Student: The target is a TlpA family protein disulfide reductase from Actinomycetes.

Target sequence: MSDARGRRATARGPLAGITVPCLGAPGTVDLAAALAGRPALLNVWASWCTPCREEIPVLNAYAELPDAVPVVGIDVRDDATSALGLLADLDTRYPSVVDTRGTLWAALQVPNAIPASYVLRPDGSIRRVASPMVFTDPGEVARTVQRYLAEP

Starting minibinder: GLFFFDFFNNNDYIEQIYRLYKKGASRSRRRKVRRFLLRQQGLDEDDEELQDLFDELEDNPDDDDYFEEFEEKLERYYRRKNR

A model of the two together, with the target as the first chain:
Amino acid sequence: MSDARGRRATARGPLAGITVPCLGAPGTVDLAAALAGRPALLNVWASWCTPCREEIPVLNAYAELPDAVPVVGIDVRDDATSALGLLADLDTRYPSVVDTRGTLWAALQVPNAIPASYVLRPDGSIRRVASPMVFTDPGEVARTVQRYLAEP
Amino acid sequence: GLFFFDFFNNNDYIEQIYRLYKKGASRSRRRKVRRFLLRQQGLDEDDEELQDLFDELEDNPDDDDYFEEFEEKLERYYRRKNR
Repeated sequence: MSDARGRRATARGPLAGITVPCLGAPGTVDLAAALAGRPALLNVWASWCTPCREEIPVLNAYAELPDAVPVVGIDVRDDATSALGLLADLDTRYPSVVDTRGTLWAALQVPNAIPASYVLRPDGSIRRVASPMVFTDPGEVARTVQRYLAEP
Repeated sequence: GLFFFDFFNNNDYIEQIYRLYKKGASRSRRRKVRRFLLRQQGLDEDDEELQDLFDELEDNPDDDDYFEEFEEKLERYYRRKNR
């Protein structure tokens, strides 16, 4: 991943300044800073969430497409051991962070029902994916991401 | 693409491993989590030093003193490989 040169706290929008632990790797990350200037797909999930478990392999397959934007999982209201186990069982290759303090939950205004997906646009704006609620194939993910990136 | 993660400033990573072994995960689940963790960090899951380190942990899953020693060894390994 190349670093967007000259890009500091220019990561704007609702996630700016929020740091969260990485799931399954040491350290913390400021997602807005790490992704500034780039599109991304953010996926809010939990290991106890059955539709999330069905969706993750679809997102994993999408993430491997040549034109995929970065995918980042956001694990919420979960047990870290269970979350790691699920990602390992599913051979998930895109990274996740853990929303231990609920700050991403609040900033994204996550609905009561998960999974919830969000398209981060290069300008830092974020669009919640209203349809589909649960992705069922990688082509659907690709079309949905491009739709939200093309919005004025 | 995992390089936006800081590799060694997060006690949560070590605690996540500790919770895995303290919660009595099956051998199969532990192996899958180990593989996942090593891949996320860009480390070779077939590395003999890492295999030995995790084998020692498997032999002493409930010993808090040993888990503290495991954390130190893993940190030293990690720093050497990421210098």

Tutor: Every structure and outcome here comes from a predictive model, with no binding measured.

Student: What do the binder substitutions D6->P, in a loop, and K23->V, in helix 1, do?

Tutor: The candidate ranks about level with the start. Neither has a reliable pose on the target, so there are no contacts to compare. The start remains the working design.

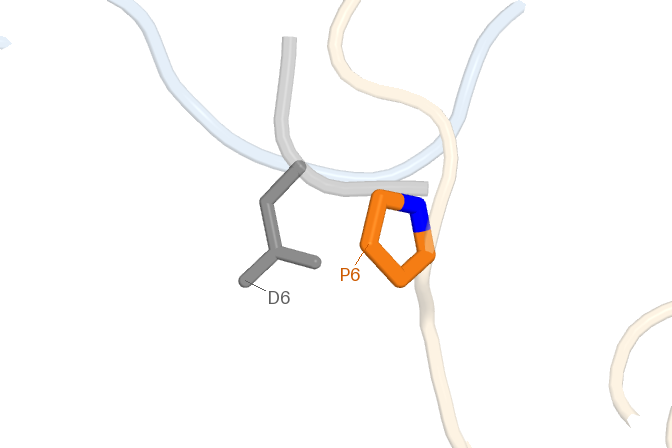
D6->P with the old binder overlaid on the new pose, old side chain gray and new orange; target residues, blue in these close-ups, are too distant to appear. Throughout, dashed lines are the polar contacts of just the one model drawn; the description keeps to bonds found in a majority of the models.

Student: And D6->L alone?

Tutor: The ranking is essentially unchanged. A hydrophobic side chain in place of the acid leaves the pose uncertain, and it is not kept.

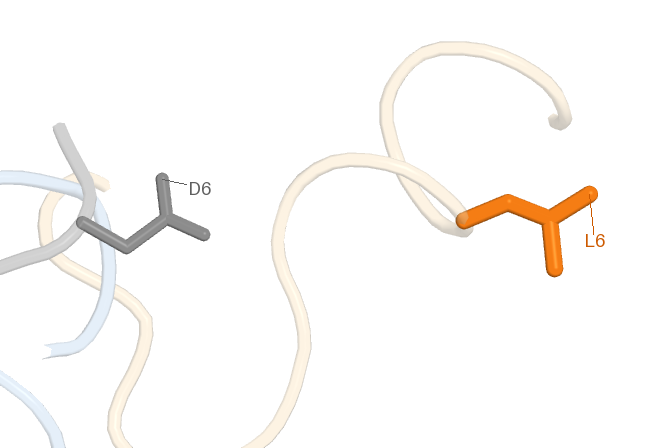
D6->L with the old binder overlaid on the new pose and no target residue near enough to draw.

Student: What about D6->Y with Y13->W in helix 1?

Tutor: That ranks lower than the start. The larger aromatic groups bring no dependable pose, so contacts cannot explain the drop.

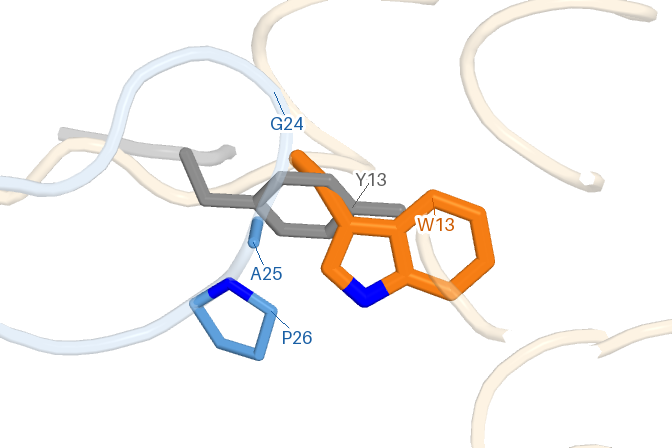
Y13->W beside target G24, A25 and P26.

Student: How does F5->N in the loop fare with Q40->E in helix 2?

Tutor: It is inferior by the score. It removes a ring and adds a negative charge, but with the placement still unresolved, I cannot say which matters.

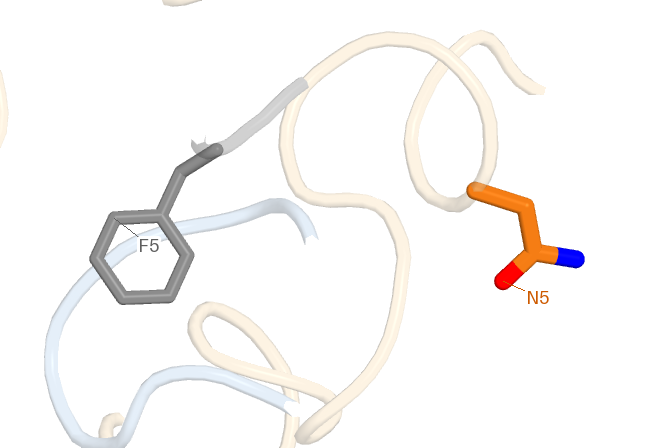
F5->N with the old binder overlaid on the new pose and no target residue within drawing range.

Student: Suppose we take N9->E in the loop and D12->E in helix 1.

Tutor: This candidate ranks higher and becomes the working design. A credible pose appears, with binder E12 against target P21 and E9 making no lasting contact. Glutamate reaches further than aspartate and suits a helix better, which may help, though the two substitutions are not tested separately.

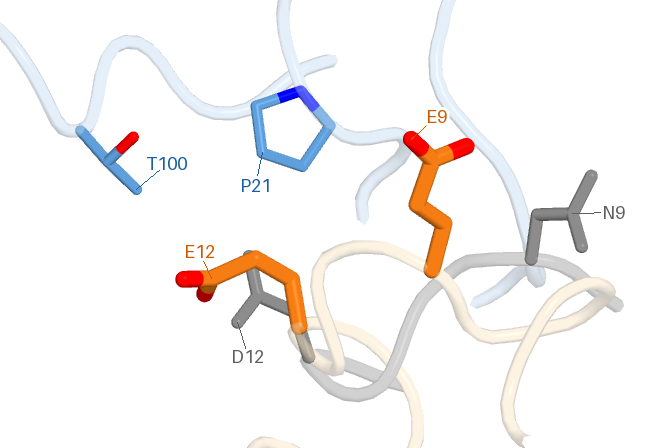
D12->E and N9->E with target P21 and T100.

Student: What happens with R29->Q in helix 2?

Tutor: It is superior by the score and is carried forward. The arginine lay against target G85 and formed a salt bridge with D89; the shorter, neutral glutamine hydrogen-bonds to D89 and rests against it. Binder R19 and L20 now meet target T81, and L20 also reaches G85. Binder E12 leaves P21, and Q16 loses its bonds to the target backbone at C22 and G24. Perhaps the smaller side chain lets helix 1 settle against the target helix, outweighing the salt bridge.

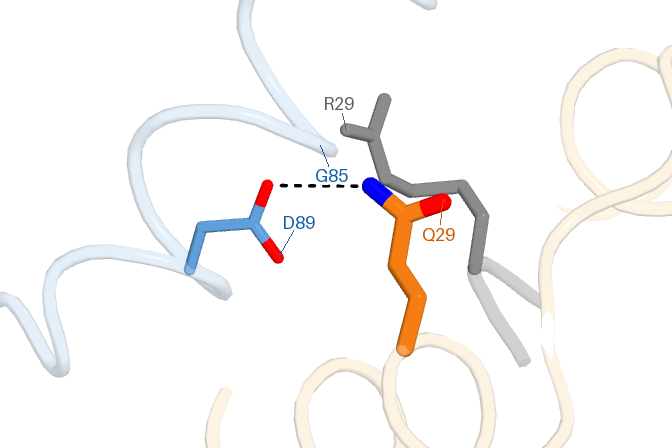
R29->Q with target G85 and D89.

Student: And F36->Y with L37->I, both in helix 2?

Tutor: The pair ranks higher, and both join the working design. Tyrosine keeps the ring's contacts with target L84, L87 and A88 and adds T92, while isoleucine sits on target G24 as leucine did. Binder N10 gives up a hydrogen bond to the target's G27 backbone. A ring with a polar tip plausibly suits a hydrophobic patch edged by threonine, but the credit belongs to the pair.

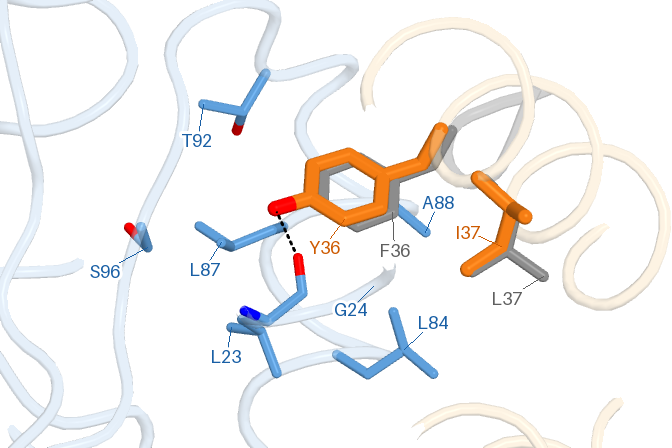
F36->Y and L37->I among target L23, G24, L84, L87, A88, T92 and S96.

Student: What does Y13->F do?

Tutor: It ranks lower than the working design. Either ring covers target G24, A25 and P26. Elsewhere, binder Q16 gains hydrogen bonds and V33 reaches target L84, but binder L20 leaves G85 and Q41 loses its bond to the G24 backbone. Removing the hydroxyl seems to shift how the binder sits.

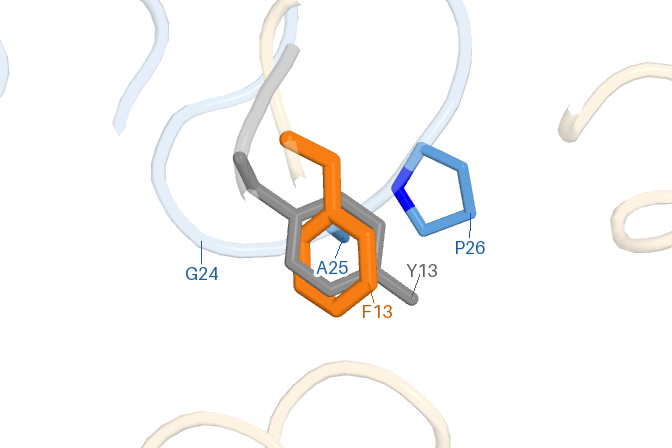
Y13->F over target G24, A25 and P26.

Student: What if Y13->F comes with V33->I in helix 2?

Tutor: That is far inferior by the score. The ring covers the same loop, and the longer isoleucine adds target L84 to valine's contact with A88. Binder L20 and Q41 suffer the same losses, and Q29 no longer rests on target D89. Since the drop exceeds that for Y13->F alone, extra bulk at 33 probably adds to the cost.

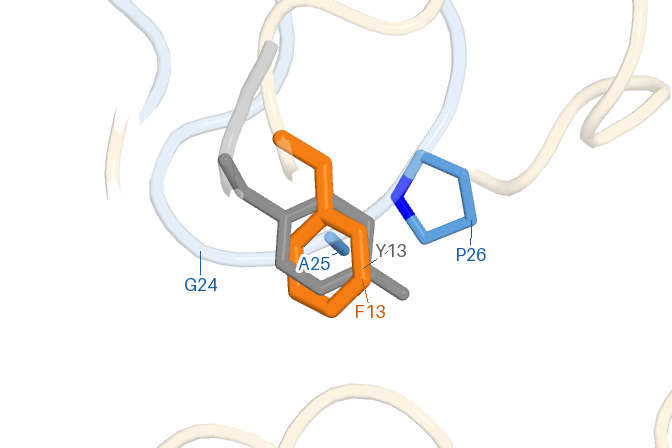
Y13->F against target G24, A25 and P26.

Student: How about I37->H and R39->D in helix 2?

Tutor: The candidate ranks much lower. Histidine hydrogen-bonds to the target's G24 backbone, where isoleucine simply packed. Arginine paired with target D91 while lying near the like-charged R93; aspartate pairs with R93 instead, and binder K32 takes up D91. That looks reasonable, but binder Q41 loses its bond to G24 and its contact with target A25. Histidine may be displacing it, though either substitution could be responsible.

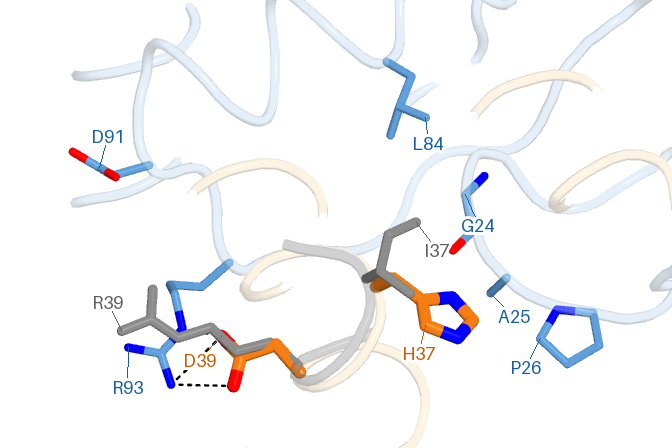
R39->D and I37->H with target G24, A25, P26, L84, D91 and R93.

Student: And A25->L, in the binder loop after helix 1?

Tutor: By the score it is far inferior. Neither side chain has a stable contact with the target, yet binder Q29 comes off target D89 and K32 off A88. The effect looks indirect: leucine may disturb the turn that positions helix 2.

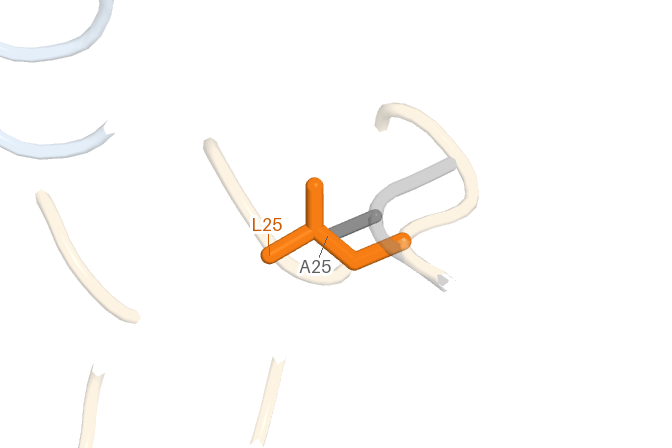
Binder A25->L, with no target residue close enough to show.

Student: What comes of L20->V in helix 1 with V33->I?

Tutor: It ranks lower. Leucine spanned target T81 and G85, whereas valine reaches only T81, adding a backbone hydrogen bond there. Isoleucine at 33 moves from target A88 to L84 and G85. Binder R19, Q29 and K32 lose their packing on the target helix, so trading bulk between the two positions apparently fails to preserve the fit.

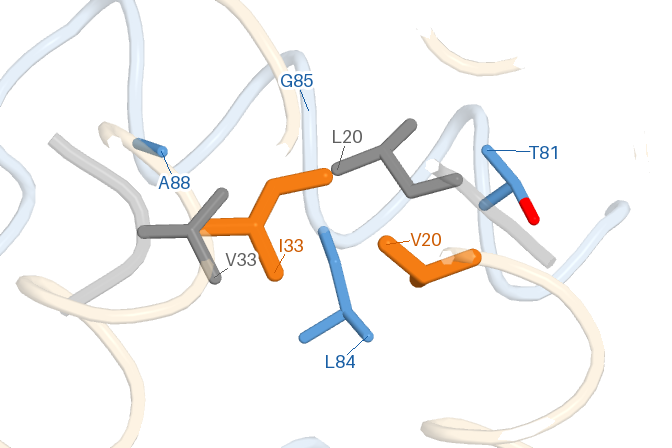
L20->V and V33->I with target T81, L84, G85 and A88.

Student: And Y13->F with E58->D in helix 3?

Tutor: This one is inferior by the score. Position 58 has no persistent target contact with either acid. Phenylalanine stays on target G24, A25 and P26, and binder Q16 gains hydrogen bonds, but L20 again leaves target G85, much as with Y13->F alone.

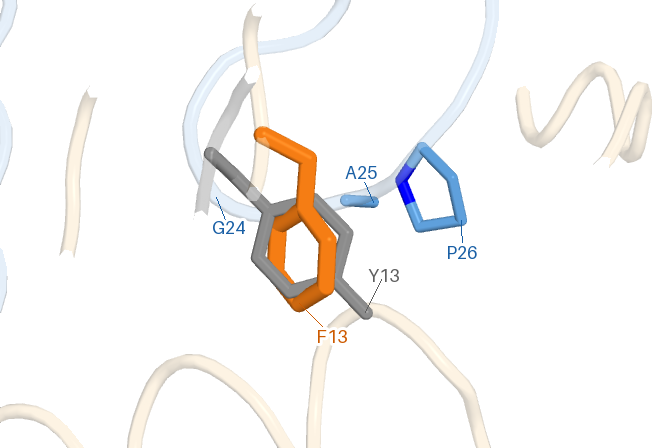
Y13->F next to target G24, A25 and P26.

Student: What about L2->A in the opening loop and Q16->N in helix 1?

Tutor: Together they rank far lower. Alanine loses leucine's contact with target P95. Glutamine lay on target A80 and T81, while asparagine hydrogen-bonds to T81 and meets L84. Binder L20 also leaves G85, and Q41 loses its bond to G24. Both shortened side chains could contribute.

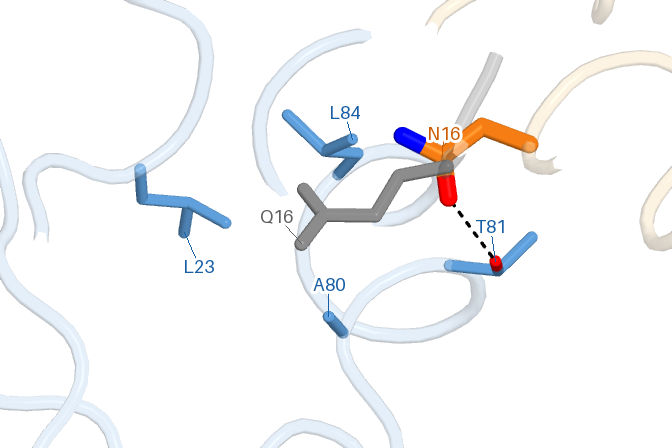
Q16->N with target L23, A80, T81 and L84.

Student: How does V33->M do?

Tutor: It ranks much lower. Methionine touches target L84 as well as A88, but binder L20 loses G85 and Q29 comes away from D89. As with isoleucine, a larger side chain here seems to push its neighbours off the target helix.

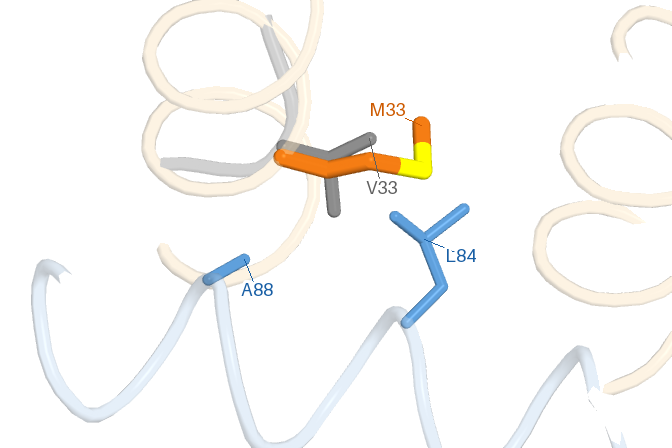
V33->M with target L84 and A88.

Student: Suppose L20->S is combined with Q29->R.

Tutor: The result is far inferior by the score. Serine only grazes target T81, where leucine covered T81 and G85. Arginine regains G85 and the salt bridge to D89, but binder Q16, R19 and K23 lose their contacts with target A80, T81 and D79, respectively. This fits the earlier preference for glutamine, although the loss of leucine may matter too.

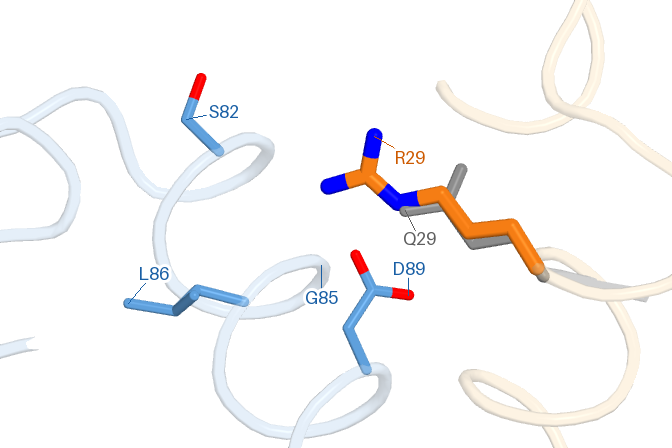
Q29->R with target S82, G85, L86 and D89.

Student: And Q16->F?

Tutor: It ranks far lower. Glutamine fitted against target A80 and T81, and with phenylalanine the binder has no reliable pose at all. A rigid, bulky ring may not fit that space.

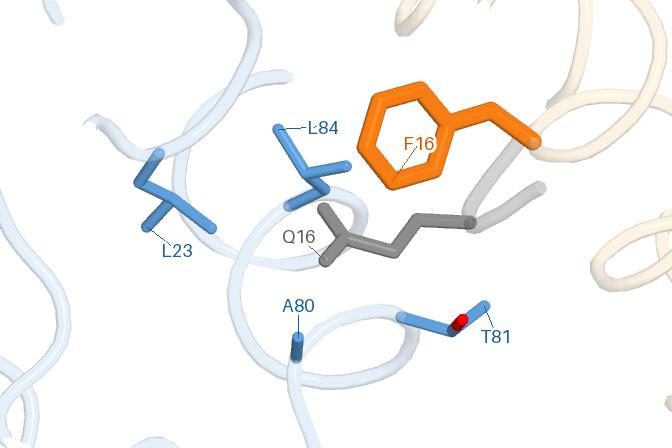
Q16->F near target L23, A80, T81 and L84.

Student: Which design is best overall?

Tutor: The working design with N9->E, D12->E, R29->Q, F36->Y and L37->I. It ranks far higher than the start and has a confidently predicted interface.

Its sequence is: GLFFFDFFENNEYIEQIYRLYKKGASRSQRRKVRRYILRQQGLDEDDEELQDLFDELEDNPDDDDYFEEFEEKLERYYRRKNR

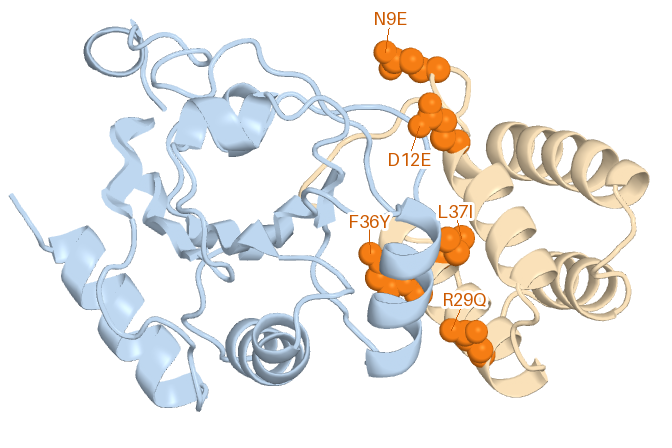
The final complex, with the target pale blue, the binder pale orange and the side chains that differ from the start as orange spheres.

Student: What does this target want from a binder?

Tutor: The predictions favor covering two neighbouring surfaces. One is the target loop from C22 to G27, met by binder rings F5, F7 and Y13, by I37, and by backbone-directed hydrogen bonds from N10 and Q41. Tyrosine is preferred to phenylalanine at 13. Nearby, binder L2 and F3 give hydrophobic cover to target P95.

The other is the target helix from A80 to D89. There the predictions favor glutamine at binder 16 and 29, leucine at 20, a small valine at 33 and an aromatic at 36, where tyrosine came in alongside I37. At the edges, binder K23 and R39 pair with target D79 and D91.

They disfavor added bulk at binder 16, 25 and 33, and the combinations that shorten 2, 16 or 20 or put histidine at 37 with aspartate at 39. A new hydrogen bond or salt bridge is a poor trade for predicted binding when it comes at the expense of the close fit along that helix and loop.